Designing a minibinder for a tripartite motif-containing protein 3-like target

The site on this Actinia tenebrosa protein, tripartite motif-containing protein 3-like, is a largely hydrophobic helical surface bordered by polar side chains and loops. A binder has to cover the nonpolar part without stranding polar groups away from water. All structures and binding effects described here were computed, and none was measured at the bench.

Target sequence: MAALKSLKDITDTFEEQLTCSLCLDVFTQPKTLSCLHSYCTRCIAQWYHTSGNQGGNRMDCPTCKTTIVVPDGDPSKLPSSFYLDSLLDLLHGMKSQANQPVLPHCVSCEQPRVLVAFCQQCNGLICEDCFNAHKT

Starting design, with 91 residues: LRREIQEAKKAFRQIQQIPKNSGYLSDIIKPLEQIKEALKKRPKFAKVIDQITDLLKNGQVSITLVLMVVKMIIMLLEIKLMIEEHKRNHN

Backbone model:
């Protein structure tokens, strides 16, 4: 219970940093404008079409109003963000790992012990007695 | 900001190298406390380090998850630095 709350607090903190200002959700397929403001592909496409650009190859950034070149009048051709895509993948991986139940057991002896070390061979945390037995 | 990133990367490498062999948990905890001190001006990230450190001490998270949390912080700080440098160059 306490562990799940702490993990949710951690992922919530990271999600706040990865939120699109147009839809107020975590980025989906983010595009990064030349002014470095980023939005979901769907969100920036909707902004382009509803902001009255008259089918041109320009639009204004929703946040700072910088004029942005839209390649061929197609917002889907705006640059993708490798960094944001990598962060979103990392966030997904963290949430996947956070959903697994974890009990405080030594992975070597499978007893509820105070964990003081890790073992690459056992792929986990171990108690002092098992650690001393392994390092011979 | 650059110092914060450098300290976090140093700690990430220290933790990353330790899992290749068995070692004491304190060898992972020390780099985490160094990151927390480096991030004292960023209370939300410092709290994240505190929380993941406590979970690790209780055997409730893997070292892999700890590394993911630290890497996430590093990458978020690098984006902030890029934005700050962009503003300086265009204003």
């Amino acid at each position: 219970m306490a562990a799940l709350k702490s993990l949710k607090d951690i992922t919530d903190t990271f999600e706040e940093q990865l939120t699109c200002s147009l839809c107020l959700d975590v980025f989906t397929q983010p595009k990064t404008l030349s002014c470095l403001h980023s939005y979901c592909t769907r969100c920036i496409a909707q902004w382009y079409h509803t902001s009255g650009n008259q089918g041109g190859n320009r639009m204004d950034c929703p946040t700072c109003k910088t004029t942005i070149v839209v390649p061929d009048g197609d917002p889907s051709k705006l640059p993708s963000s490798f960094y944001l895509d990598s962060l979103l993948d990392l966030l997904h991986g963290m949430k996947s790992q956070a959903n697994q139940p974890v009990l405080p057991h030594c992975v070597s002896c499978e007893q509820p012990r105070v964990l003081v070390a890790f073992c690459q061979q056992c792929n986990g945390l171990i108690c002092e007695d098992c650690f001393n037995a392994h390092k011979t | 900001l650059r110092r914060e990133i450098q300290e976090a990367k140093k700690a990430f490498r220290q933790i990353q190298q330790i899992p290749k062999n068995s070692g004491y948990l304190s060898d992972i905890i020390k780099p985490l406390e160094q990151i927390k001190e480096a991030l004292k001006k960023r209370p939300k990230f410092a709290k994240v380090i505190d929380q993941i450190t406590d979970l690790l001490k209780n055997g409730q998270v893997s070292i892999t998850l700890v590394l993911m949390v630290v890497k996430m912080i590093i990458m978020l700080l690098e984006i902030k630095l890029m934005i700050e440098e962009h503003k300086r160059n265009h204003n």

Round 1. The binder mutations were Y24I, Q60N and L65H, at residues that had rested on target F131, A3 and M94, respectively. The predicted effect was negative. I24 only grazed target V116 and L125, N60 kept A3, and H65 hydrogen-bonded to the Q97 backbone. Backbone bonds to target V116 and F118 disappeared, suggesting that the binder's loop had lost its footing.

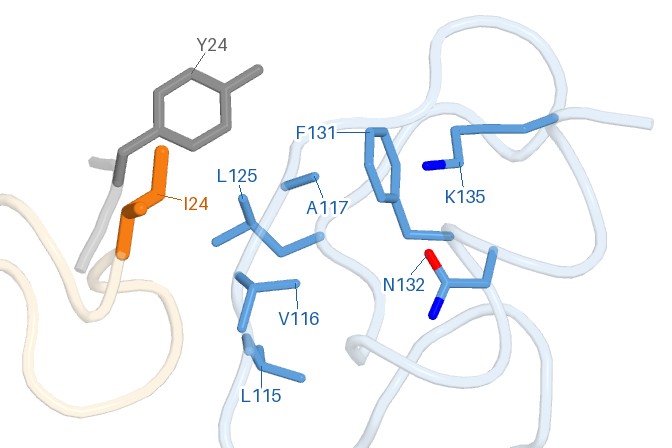
Y24I near target V116, L125 and F131, with the old side chain gray, the new one orange and target residues blue. Throughout, dashed lines are the polar contacts of just the one model drawn; the discussion ignores those that don't recur across predictions.

Round 2. L25I, I49M and I79R came together. L25 had packed against target V116 and bonded to its backbone, I49 had no steady partner, and I79 lay on target Y83 and L87. The variant was superior by the score and became the best design so far. Neither I25 nor M49 held a contact, while R79 lay on target Y83 and L84, and binder F45 gained target F14. Arginine can pack with its stem while its charge stays in water, though no mutation could be credited alone.

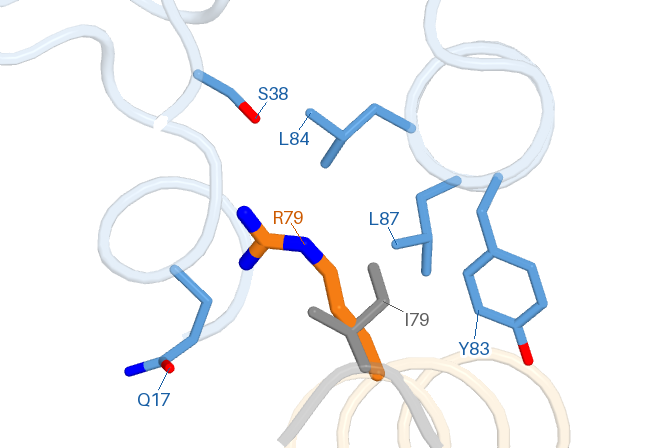
I79R beside target Y83, L84 and L87.

Round 3. N21Q changed a residue without a steady contact, Q51T one on target I10, and M68F one on target L90, G93 and M94. The set was expected to reduce affinity. Q21 brushed target A133, T51 added S6 and F68 added Q97, but the pose shifted and binder M72 lost target M94. The rigid ring may have displaced its neighbor.

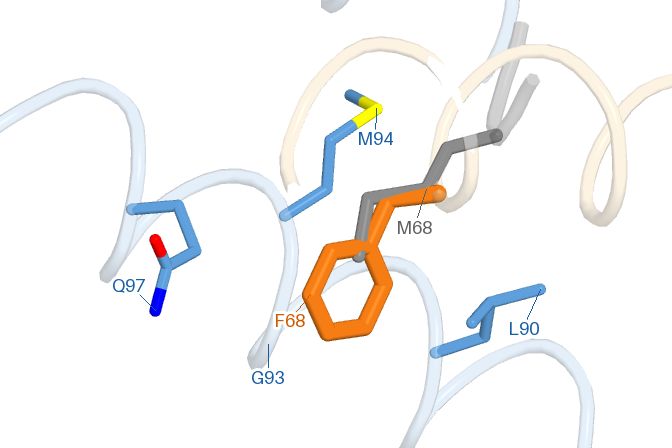
M68F among target L90, G93, M94 and Q97.

Round 4. The next mutations were K20R, V69I and M72Q. K20 had no steady partner, V69 touched target F14, and M72 sat among target F14, L87, L90, L91 and M94. By the score, this design was far inferior. R20 skimmed target Q120 and I69 added L90 and M94, but Q72 retained only L87 and L90. A polar amide probably suited this oily hollow poorly.

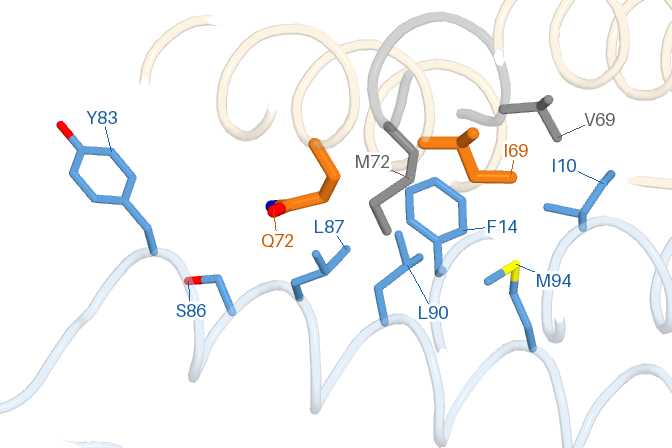
M72Q and V69I with target F14, L87, L90 and M94.

Round 5. L55A shortened a side chain on target A3, S6 and L7, K71I replaced one on target L90, and M72L altered the occupant of the hollow. The predicted effect was strongly negative. The model could not place the binder reliably, leaving no contacts to interpret. Alanine may have removed useful packing, or branched leucine may have fitted less well than flexible methionine.

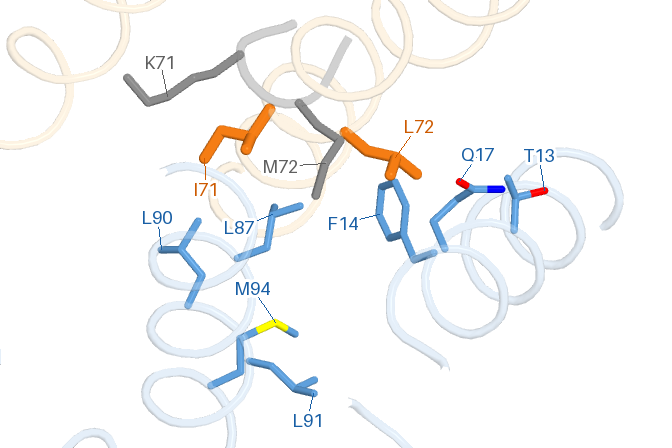
M72L and K71I near target F14, L87 and L90.

Round 6. I52K, M72W and M75F replaced residues touching target I10, the hollow, and target Y83, S86 and L87, respectively. A large reduction in affinity was predicted. No dependable pose emerged. Burying a charge and crowding in aromatic rings were both plausible causes.

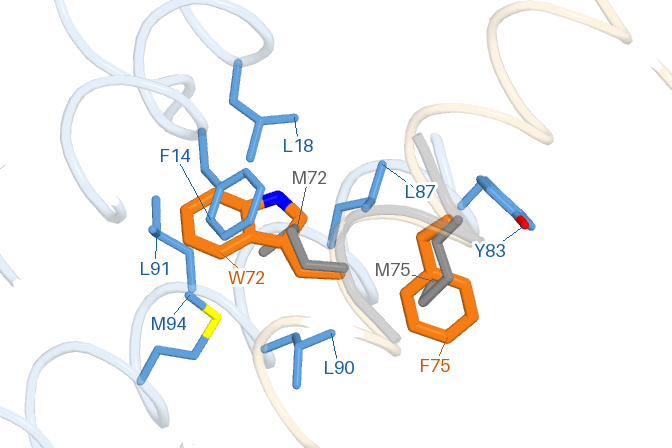
M72W and M75F near target F14, Y83 and L87, with the variant laid onto the earlier design's pose.

Round 7. K20L, at a position without steady contact, joined Q51L, on target I10, and R79K, on target Y83 and L84. The score was essentially unchanged, and the mutations were not kept. L20 remained free, L51 kept I10 and K79 kept Y83. Lysine's stem apparently served much as arginine's had.

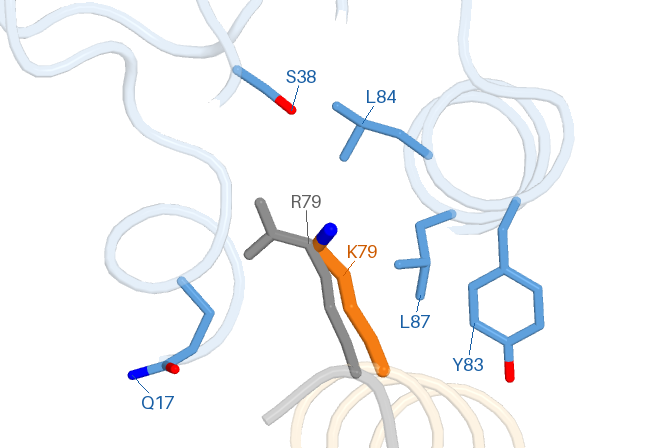
R79K beside target Y83 and L84.

Round 8. N21S, K44R and E78D followed. N21 lacked a partner, K44 formed a salt bridge with target E16, and E78 hydrogen-bonded to target Y83. The predicted effect was neutral, so the round 2 design stayed. S21 made no steady contact, R44 kept the bridge and added a hydrogen bond to target T13, and the shorter D78 scarcely reached Y83. Gain and loss may have canceled.

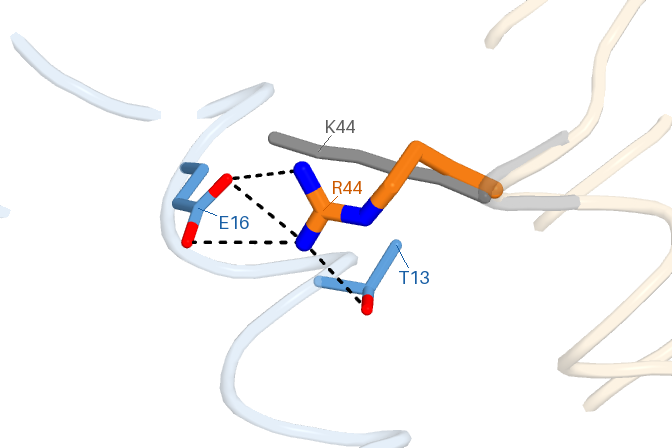
K44R with target T13 and E16, the old binder laid onto the new pose.

Round 9. N21Q was paired with M72D, in the hollow, and M75W, at the contact with target Y83, S86 and L87. The result was much inferior by the score. The binder's position was too uncertain to read. A carboxylate would be costly to bury among leucines, and tryptophan may have been too bulky.

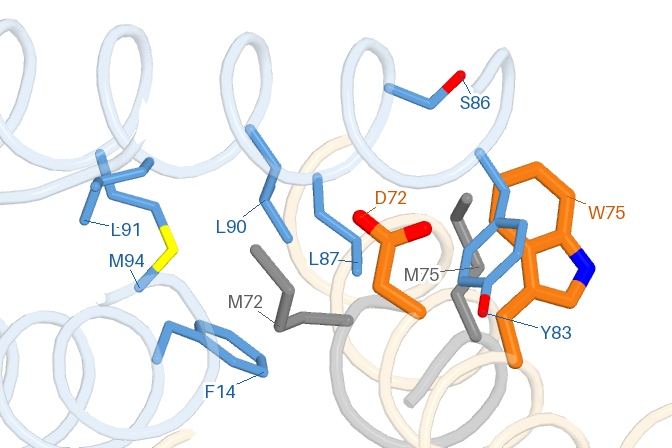
M72D and M75W near target F14, Y83, L87 and L90.

Round 10. K40E and E84R reversed charges that had no steady target partner, while L65I changed a residue on target M94 and Q97. Expected affinity hardly moved, and nothing was carried forward. E40 and R84 stayed clear of the target, which probably explained their tolerance, and I65 kept only Q97.

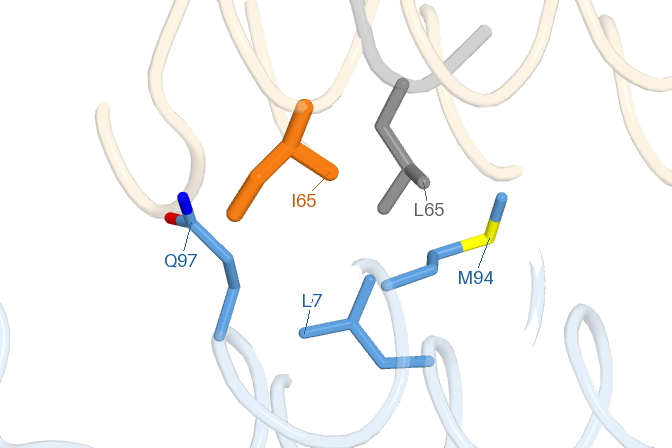
L65I near target L7, M94 and Q97.

Round 11. I73K, L76I and E78Q all fell in the binder's fourth helix. I73 had touched target F14, L76 had covered F14, Q17, L18 and L87, and E78 had bonded to Y83. The variant proved inferior by the score. K73 still met F14 and Q78 merely packed against Y83, while I76 lost L18 and L87. The salt bridge to target E16 also vanished. Isoleucine, which branches nearer the backbone, may have lacked leucine's reach.

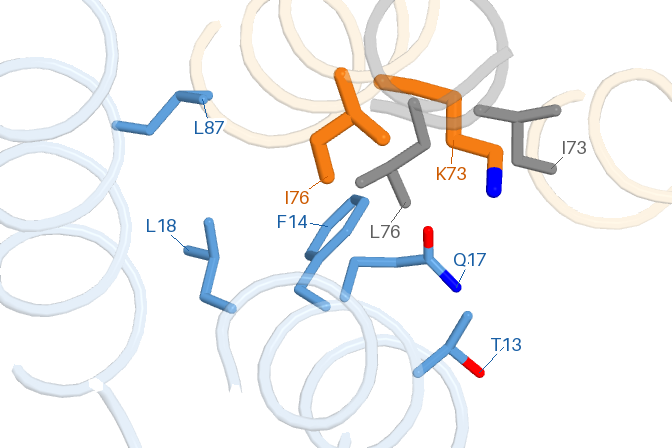
L76I and I73K with target F14, Q17, L18 and L87.

Round 12. P19V and Y24R changed residues that by then had no steady target contact, and I73T changed one on target F14. The combination was expected to enhance affinity and became the best design so far. V19 stayed free, T73 only grazed F14, and R24 lightly touched the target loop from S108 to Q111. Binder S22 gained a backbone hydrogen bond to target Q111, I25 met H105, and V48 reached F14. Arginine's attraction to target E110 may have helped seat the loop, but its share was not isolated.

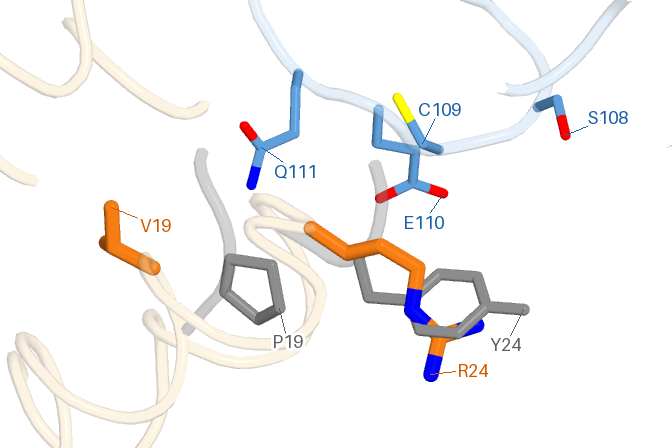
Y24R and P19V near target S108, C109, E110 and Q111, the old binder laid onto the new pose.

Round 13. V61I, K71L and M72S altered a faint contact with target L7 and V102, a contact with L90, and the hollow. The predicted effect was negative. I61 and L71 behaved like their predecessors, but S72 touched only target F14, and bonds to target D9 and Q111 were lost. Serine was probably too small and polar to fill the space.

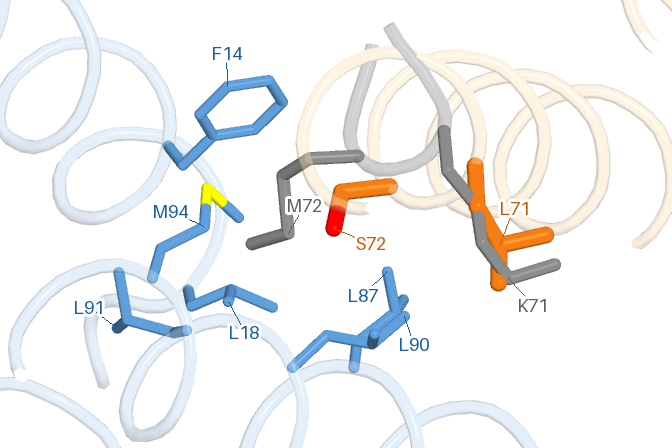
M72S and K71L with target F14, L87, L90 and L91.

Round 14. S26W, F45I and H86N were tried next. S26 had hydrogen-bonded to target E110, F45 lay on F14 and Q17, and H86 bonded to the S34 backbone while touching C35 and L36. These were expected to reduce affinity. W26 and I45 held no steady contact, whereas N86 bonded to the C35 backbone and kept L36. Losing the serine's bonds and the aromatic packing could each have contributed.

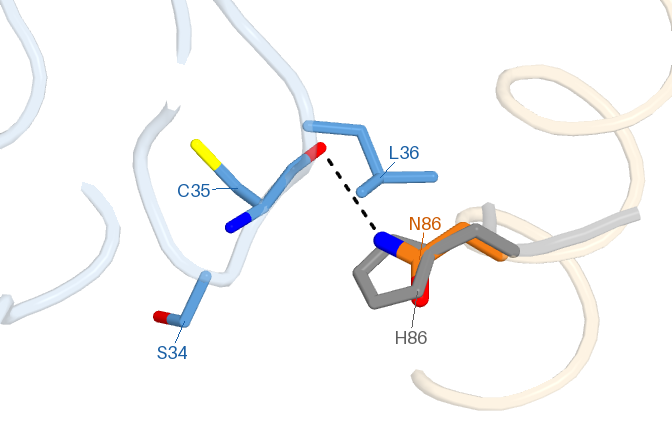
H86N beside target S34, C35 and L36.

Round 15. G23Y replaced a residue whose backbone bonded to target Q111, K47G one without a partner, and V61M one grazing target L7 and V102. The score rated this design inferior. M61 packed against L7 and G47 stayed free. Y23 engaged target F118 as the binder's loop left Q111 and H105, bringing R24 near target K135. That pairing of like charges, or glycine's weakening of a helix, may have outweighed the new packing.

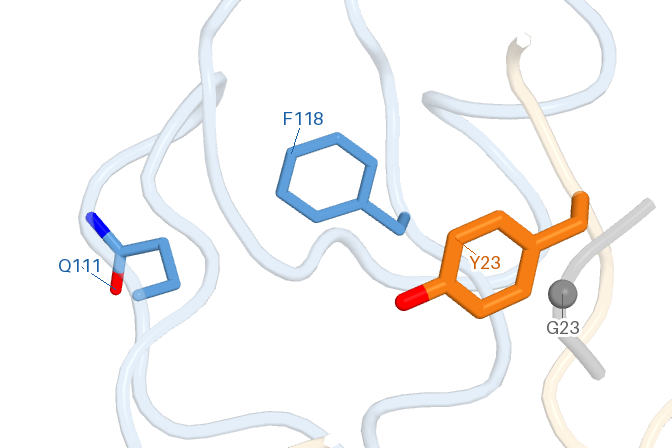
G23Y with target Q111 and F118.

Round 16. S26N, V48I and K71I changed the partner of target E110, a residue on target I10, T13 and F14, and another on L90. Their predicted effect was negative. I48 and I71 kept those contacts, but N26 lost E110, the pose shifted, and the binder's loop released target Q111 and H105. As with tryptophan, a replacement for the small serine seemed unable to hold the loop there.

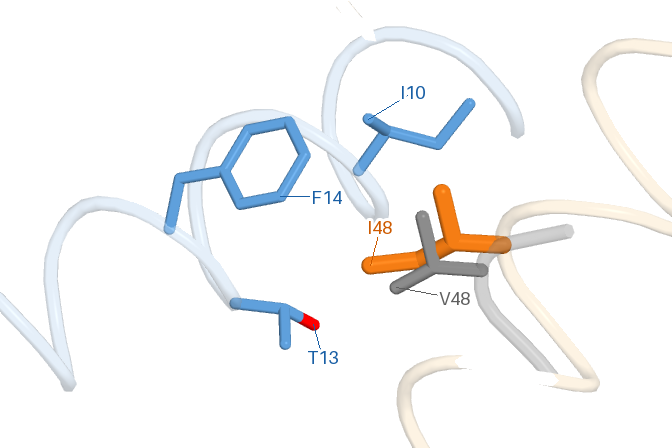
V48I against target I10, T13 and F14.

The round 12 design was the best overall, superior to the start by the score and with a confidently predicted interface. It carried P19V, Y24R, L25I, I49M, I73T and I79R.

Final design: LRREIQEAKKAFRQIQQIVKNSGRISDIIKPLEQIKEALKKRPKFAKVMDQITDLLKNGQVSITLVLMVVKMTIMLLERKLMIEEHKRNHN

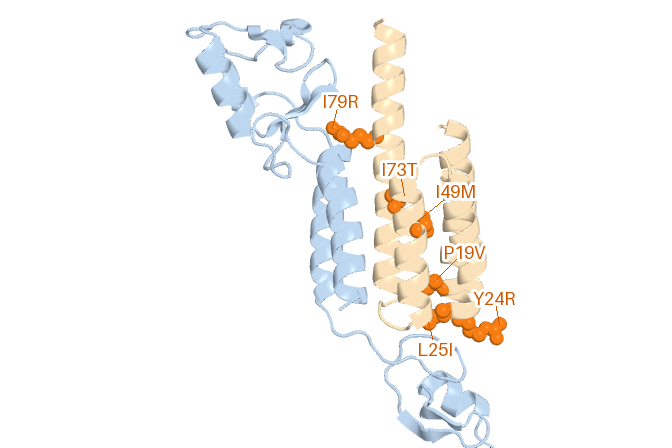
The final complex, with the target pale blue, the binder pale orange and side chains that differ from the start as orange spheres.

The predictions favored a close-fitting nonpolar core on the binder's third and fourth helices. M72 filled the hollow formed by target F14, L87, L90 and L91, supported by binder M68, M75 and L76. Every variant that replaced M72 fared worse, although each carried other mutations. Binder F45, V48, I52 and L55 covered the target helix bearing L7, I10 and F14.

At the rim, the model favored a positive residue at binder position 44 for target E16, and a long, positively charged side chain at 79 against target Y83. It also favored small residues at binder positions 23 and 26 for hydrogen bonds to target Q111 and E110. The predictions argued against polar groups, charges or larger rings in the core, and against changes that pulled the binder's loop from its seat.